A phenylalanine on a strand of ribosome-binding factor A from Bacillota lay among hydrophobic side chains from the third and fourth helices of an 89-residue minibinder, the starting design for this series.

Target sequence: MAVRQHRVASIIKKDISEIIQFDLKDPNVGFCTITDVEVTNDYSYAKIYVSFIGKYERKQAGLKALNHAKGYIRSQLGSKLSMRKVPELIFVLDDSIEKGQLIDSIISQTKQ

Starting binder sequence: GLQELLRAILRNVDASRFDGALRAIEEAMRLVRNEPSLALMFGMLKPRVRMLKREYESGSPPARGTRAYLRGLIKVLMQIVRDWLEANQ

In silico complex, binder last:
């Protein structure tokens, strides 16, 4: 990704994390973290990698909840971005992260 | 045990006894101190309890769904704890 795409991806990662944690208020999402974001060159799509705590069924329920809320999340993202174009969101399950690394990531999000 | 503490957390939240809910969360965290992922999930409830407490104490109407969201997270954690206990039989 180009430098501008990396910067946009970082902003989207931060904003999506805040929306899921504080604005969405859907407990079916459960306990998760955004691990990475990739955007297309034309900013039409953003791939959002998500890791969940729990067994497979819990992770699938969380992913389903995010997909159901896709429009709301995109709308909230549009309110936070100063860009003319708001990308469509693609949520992808990220099972590659080690459990300890996931715990450390979530701890960083919950610090005061 | 652990499920009883989760029920206590829920009861305290429902009764708007937020400091009691926080104390029950801390007790649960001590009980599961050797299980980092469980301890983390209990700890993640604390900011939501504090948020609801601030809304309640400010006299402003609570933000839409803050209590319902917290109750739902507690219920998700109850399911995760149940699955964990079954897996460790």
């Amino acid at each position: 990704m180009a430098v501008r795409q990396h910067r946009v991806a970082s902003i989207i990662k931060k904003d999506i994390s805040e929306i899921i944690q504080f604005d969405l208020k859907d407990p079916n999402v459960g306990f998760c973290t955004i691990t990475d974001v990739e955007v297309t060159n034309d900013y039409s799509y953003a791939k959002i990698y998500v890791s969940f705590i729990g067994k497979y069924e819990r992770k699938q329920a969380g992913l389903k909840a995010l997909n159901h809320a896709k429009g709301y999340i995109r709308s909230q993202l549009g309110s936070k971005l100063s860009m003319r174009k708001v990308p469509e969101l693609i949520f992808v399950l990220d099972d590659s992260i080690e459990k300890g690394q996931l715990i450390d990531s979530i701890i960083s999000q919950t610090k005061q | 045990g652990l499920q009883e503490l989760l029920r206590a957390i829920l009861r305290n939240v429902d009764a708007s006894r937020f400091d009691g809910a926080l104390r029950a969360i801390e007790e649960a965290m001590r009980l599961v101190r050797n299980e980092p992922s469980l301890a983390l999930m209990f700890g993640m409830l604390k900011p939501r309890v504090r948020m609801l407490k601030r809304e309640y104490e400010s006299g402003s109407p609570p933000a839409r769904g803050t209590r319902a969201y917290l109750r739902g997270l507690i219920k998700v954690l109850m399911q995760i704890v149940r699955d964990w206990l079954e897996a460790n039989q």

All structures and effects described here were computed predictions, not measurements. Each trial was compared with the parent sequence, meaning the best design up to that point.

The first trial made the substitution p.Leu73Tyr in the binder's fourth helix, where leucine rested against Pro27 in a target loop. After this change, the binder showed a large predicted loss in affinity relative to the parent sequence. The variant could not be placed reliably on the target, possibly because the phenol ring needed more room than the loop allowed.

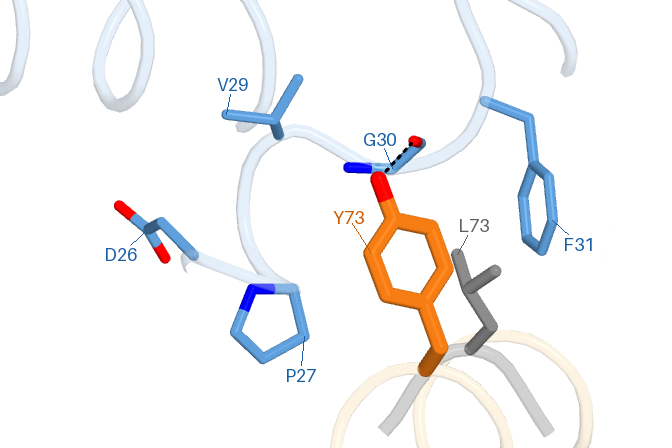
The p.Leu73Tyr site, with the old side chain in gray, the new one in orange and target residues, including Pro27, Gly30 and Phe31, in blue. Each close-up shows one of several predicted models, with close polar atoms joined by dashes; the description keeps to bonds found in a majority of the models.

The second trial combined p.Gly72Ser and p.Leu73Gln, replacing a glycine that grazed target Pro27 and the leucine that lay against it. By the model's reckoning, this variant was a far weaker binder than the parent sequence. No dependable binding geometry emerged. A polar amide may have been a poor replacement for leucine, although the serine could also have contributed.

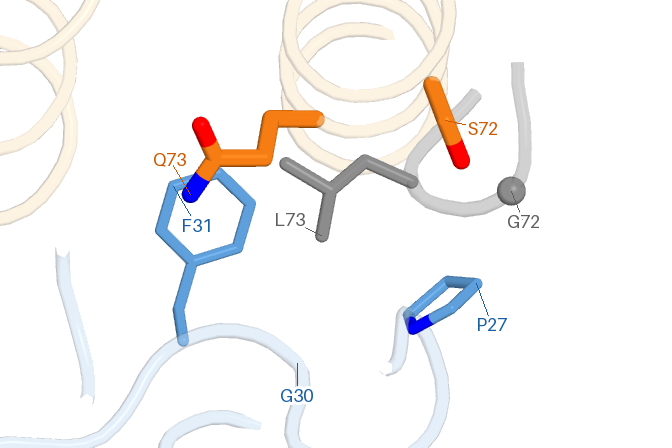
The p.Gly72Ser and p.Leu73Gln substitutions beside target Pro27, Gly30 and Phe31.

In the third trial, p.Leu73Phe put an aromatic ring at the same contact with target Pro27. With it, the modelled binder appeared to hold the target much less tightly, and its position became uncertain. Because phenylalanine is nonpolar, hydrophobicity alone seemed insufficient here, and the smaller, branched shape of leucine probably mattered.

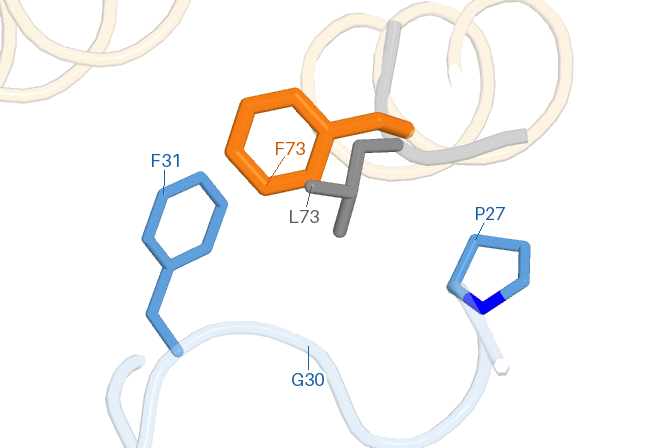
The p.Leu73Phe substitution with target Pro27, Gly30 and Phe31.

The fourth trial paired p.Leu73Tyr with p.Leu40Tyr, which altered a third-helix leucine lying against target Ile103, Ile106 and Ile107. The pair was a large predicted loss for binding and gave no trustworthy complex. Since p.Leu73Tyr had done likewise alone, little could be inferred about binder position 40.

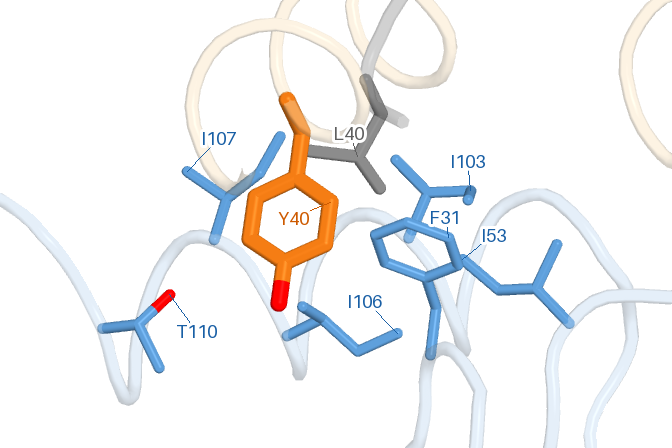
The p.Leu40Tyr substitution among target Phe31, Ile53, Ile103, Ile106 and Ile107.

The fifth trial introduced p.Ala63Met in the fourth helix, where alanine only brushed target Lys25. After the substitution, computed affinity was about level with that of the parent sequence, which was retained. Methionine found no consistent partner on the target, suggesting that its added hydrophobic surface went unused.

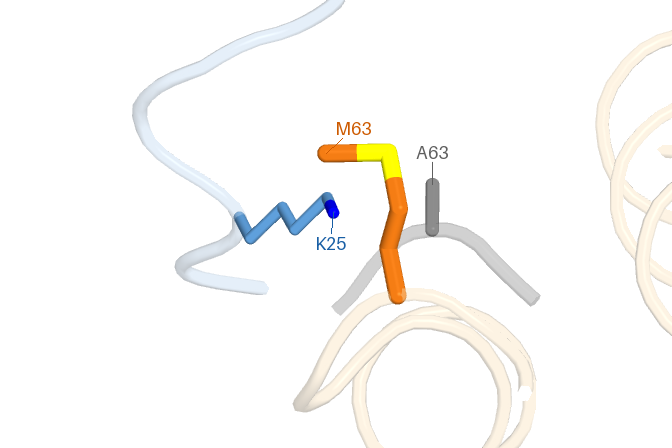
The p.Ala63Met substitution near target Lys25.

In the sixth trial, p.Thr66Tyr replaced a threonine hydrogen-bonded to target Lys25, and p.Gly72Ile replaced the glycine near target Pro27. The model rated this variant a much weaker binder than the parent sequence and could not settle on its placement. Loss of the threonine's hydrogen bond or crowding of the target loop could have been responsible, but the two substitutions were not separated.

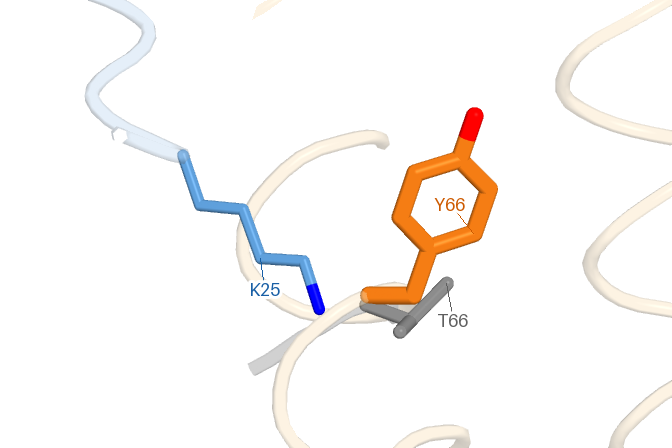
The p.Thr66Tyr substitution near target Lys25, with the variant superimposed on the earlier design's pose.

The seventh trial made p.Pro62Lys, at a fourth-helix proline with no persistent target contact. With lysine there, the binder was predicted to bind much more tightly, and the variant became the parent sequence. The new side chain only skimmed target Lys25, but the binder shifted: its Glu55 formed a salt bridge with Lys25, and its Tyr69 a hydrogen bond to the backbone of target Gln21. Proline restricts backbone geometry, so its removal may have let the helix settle more favorably.

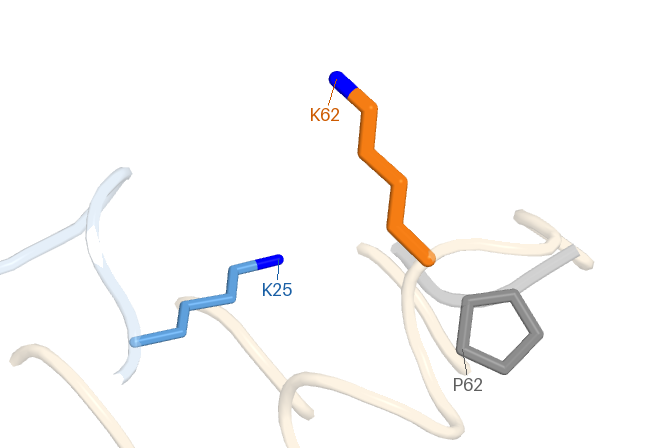
The p.Pro62Lys substitution near target Lys25, with the previous binder superimposed on the new pose.

The eighth trial tested p.Ser37Asp in the third helix, where serine made marginal contact with target Ile53. The substitution was essentially binding-neutral in the prediction and was not kept. Aspartate lay against Ile53, while binder Asp83 lost its salt bridge to target Lys55, so the two changes may have offset each other.

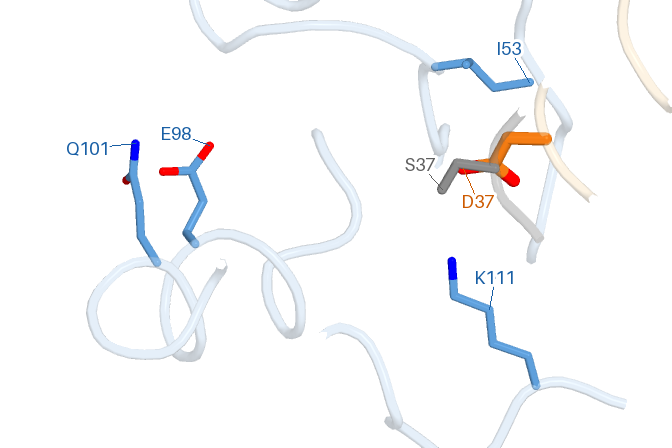
The p.Ser37Asp substitution with target Ile53, Glu98, Gln101 and Lys111.

The ninth trial combined p.Leu40Trp and p.Met51Glu, whose original side chains now rested on target Ile53 and Phe22, respectively. After both changes, the binder showed approximate parity in predicted affinity, and the parent sequence stood. Tryptophan reached target Phe31, Ile53 and Ile106, and glutamate formed a salt bridge with target Lys25. Binder Met44 traded target Phe31 for Gln21, while binder Leu45 and Pro47 left Phe31 and Phe22, respectively. The new contacts apparently came at the expense of existing packing.

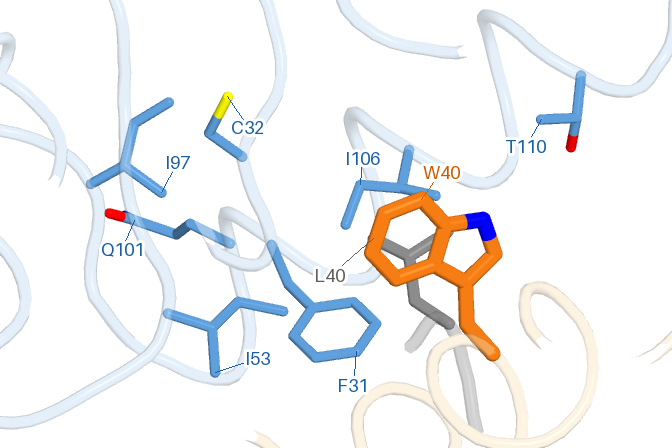
The p.Leu40Trp substitution among target residues including Phe31, Ile53 and Ile106.

In the tenth trial, p.Gln79Glu changed a fourth-helix glutamine that had no stable partner on the target. By the model's estimate, the variant was about as good a binder as the parent sequence, and it was not carried forward. Glutamate only just reached target Arg58, perhaps too loosely to benefit from the opposite charge. Binder Leu40 regained target Ile103, Ile106 and Ile107 without evident advantage.

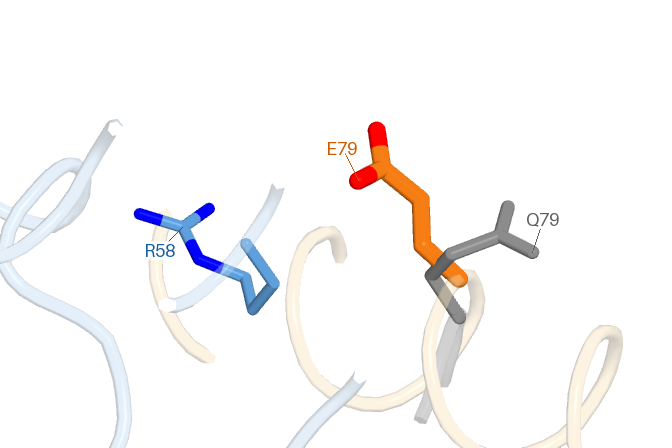
The p.Gln79Glu substitution near target Arg58.

The eleventh trial introduced p.Leu77Lys, replacing a fourth-helix leucine set against target Phe31. With this substitution, the binder appeared in the model to bind far less tightly, and no credible arrangement was found. Burying a charged amine in this hydrophobic patch would probably carry a heavy desolvation cost.

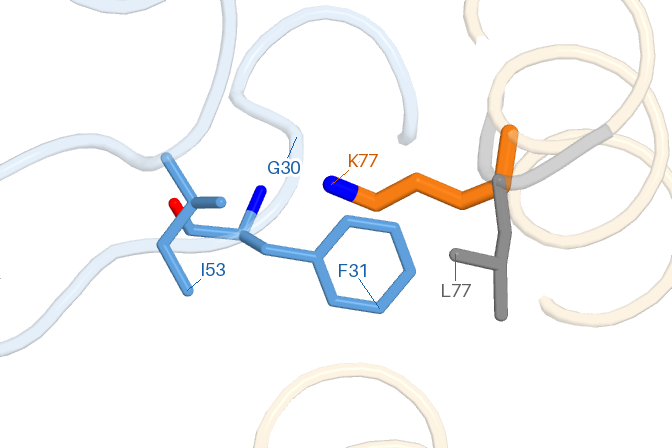
The p.Leu77Lys variant overlaid on the earlier design's pose, with target Gly30, Phe31 and Ile53.

The twelfth trial made p.Met41Val in the third helix, where methionine contacted target Phe31 and Ile53. The substitution was a predicted gain for binding and joined p.Pro62Lys in the parent sequence. Valine touched the same residues, so the contacts did not explain the gain. One possibility is that a compact side chain gave up less conformational freedom on binding than flexible methionine.

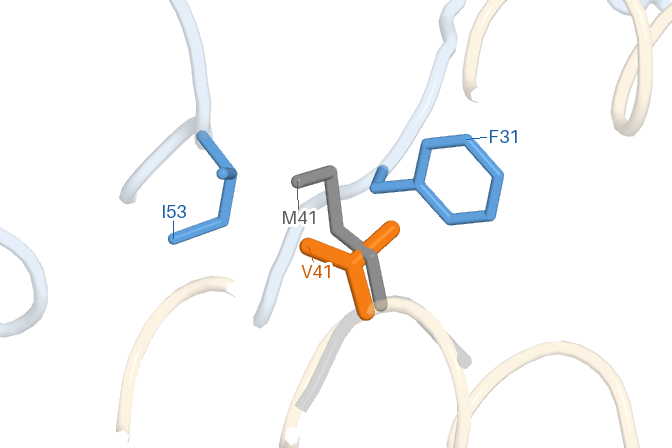
The p.Met41Val substitution beside target Phe31 and Ile53.

The thirteenth trial coupled p.Leu40Tyr with p.Ile80Thr. In the parent sequence, the leucine now only grazed target Ile97, while the fourth-helix isoleucine lay on target Phe31. After these substitutions, computed affinity fell sharply. Tyrosine met target Ile106, threonine left Phe31 and merely brushed Ile53, and binder Arg48 lost its hydrogen bond to the backbone of target Gln21. Reduced hydrophobic cover over Phe31 was a plausible cause, though neither substitution was tested alone.

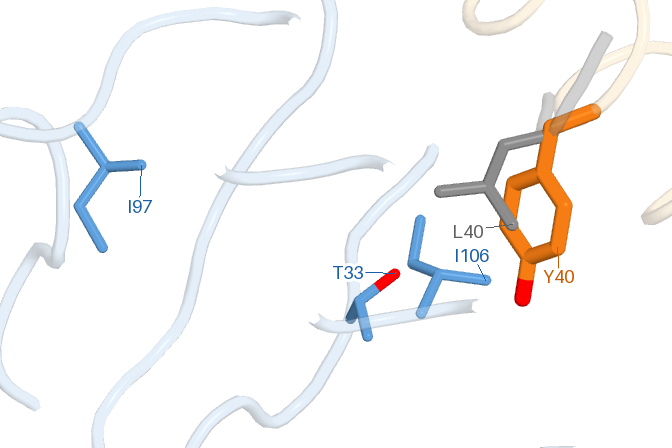
The p.Leu40Tyr substitution with target Thr33, Ile97 and Ile106.

In the fourteenth trial, p.Val76Ala shortened a fourth-helix side chain that sat against target Phe31 and Arg58. The model judged the variant a far weaker binder than the parent sequence. Alanine scarcely reached either residue, and the hydrogen bond from binder Arg48 to target Gln21 was again lost. Binder Met51 and Ile80 picked up target Lys25 and Arg58, respectively, but seemingly could not make up for valine's missing methyl groups.

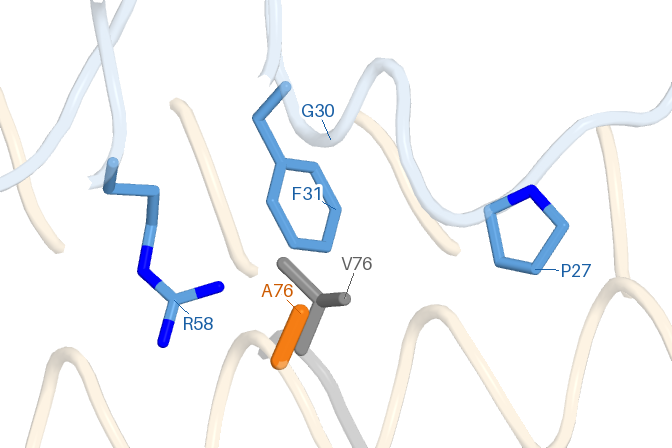
The p.Val76Ala substitution with target Pro27, Gly30, Phe31 and Arg58.

The fifteenth trial combined p.Arg48Leu and p.Leu77Ala. The third-helix arginine had leaned on target Gln21 and hydrogen-bonded to its backbone, and the leucine had contacted target Phe31. With both substitutions, the binder was predicted to bind more tightly, and both entered the parent sequence. Binder Leu48 settled on target Phe22, Ala77 still met Phe31, and binder Ile80 gained target Ile53, although the salt bridges from binder Glu55 and Asp83 disappeared. Better hydrophobic fit may have outweighed the lost polar contacts, but neither substitution could be credited individually.

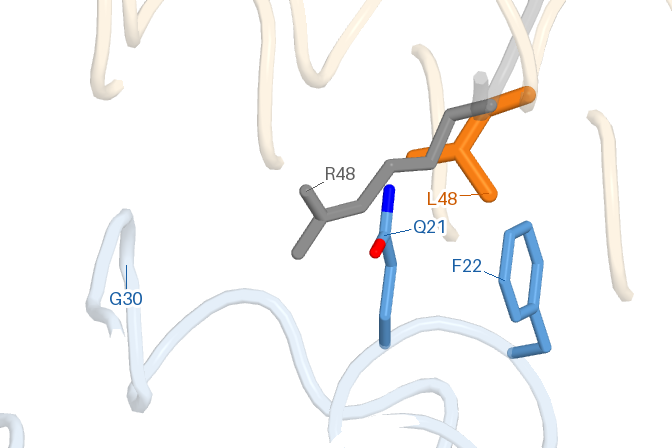
The p.Arg48Leu substitution beside target Gln21, Phe22 and Gly30.

The sixteenth trial tested p.Leu40Arg, at a leucine that now rested on target Thr33 and Ile53. The substitution was a large computed loss for binding and left the complex poorly defined. This position had accommodated tryptophan alongside p.Met51Glu in an earlier parent sequence, so charge seemed a likelier cause than size.

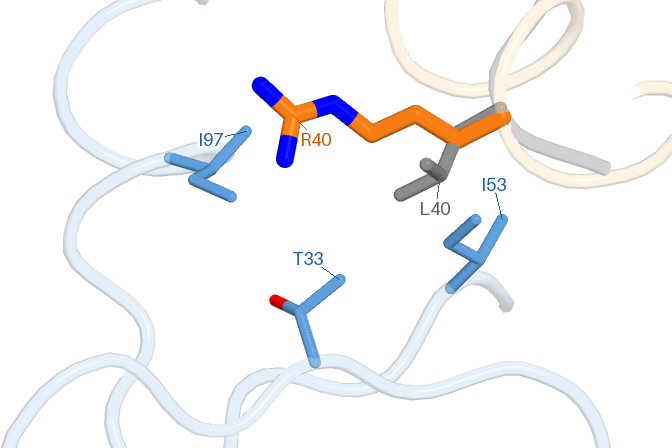
The p.Leu40Arg variant overlaid on the earlier design's pose, with target Thr33, Ile53 and Ile97.

In the seventeenth trial, p.Val76Met and p.Ile80Phe enlarged two side chains on target Phe31, which also touched target Arg58 and Ile53, respectively. After these substitutions, the binder showed a loss in predicted affinity relative to the parent sequence. Both residues left Phe31, methionine lying on target Pro27 and Arg58, and phenylalanine on target Ile53 and Gly54. Binder Leu40 and Val41 lost Ile53, although binder Glu55 recovered its salt bridge with target Lys25. The combined bulk may have pushed the helices out of their close fit.

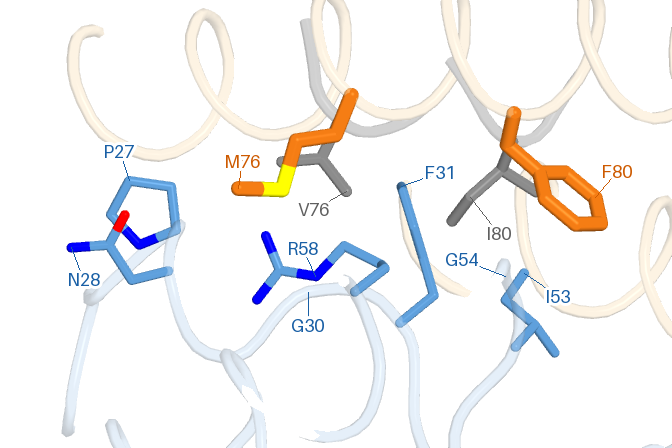
The p.Val76Met and p.Ile80Phe substitutions with target Pro27, Phe31, Ile53, Gly54 and Arg58.

The best design overall came from the fifteenth trial and carried p.Met41Val, p.Arg48Leu, p.Pro62Lys and p.Leu77Ala. It was predicted to bind far better than the starting design, with a confidently modelled interface.

Final binder sequence: GLQELLRAILRNVDASRFDGALRAIEEAMRLVRNEPSLALVFGMLKPLVRMLKREYESGSPKARGTRAYLRGLIKVAMQIVRDWLEANQ

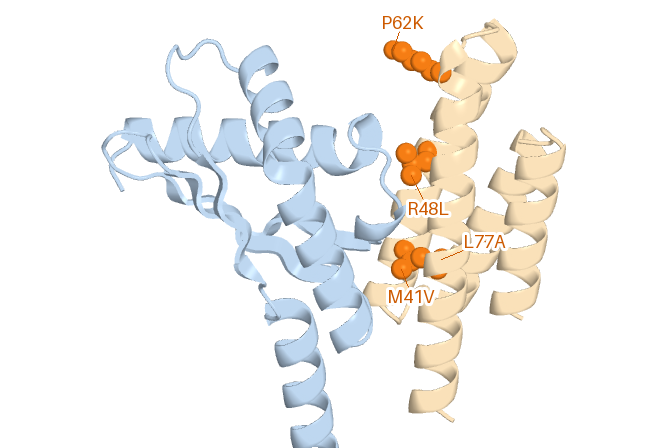
The final complex, with the target in pale blue, the binder in pale orange and side chains that differ from the start as orange spheres.

Taken together, the predictions favored a close-fitting, nonpolar enclosure of target Phe31, supplied by binder Val41, Met44, Leu45, Leu73, Val76, Ala77 and Ile80. Size mattered by position: valine was preferred to methionine at 41 and to alanine at 76, leucine to aromatic rings at 73, and either leucine or alanine served at 77. Binder Pro47, Leu48 and Met51 gave target Phe22 similar nonpolar cover, and binder Leu40 lay on target Thr33 and Ile53. Around this core, binder Thr66 hydrogen-bonded to target Lys25, while binder Tyr69 lay along that loop and hydrogen-bonded to the backbone of target Gln21.

The predictions disfavored proline at binder position 62, positive charge at 40 or 77, and joint enlargement of 66 and 72 or of 76 and 80. Added salt bridges did not reliably accompany improvement, so the favored designs were those that preserved snug packing around the target's Phe31 and Phe22.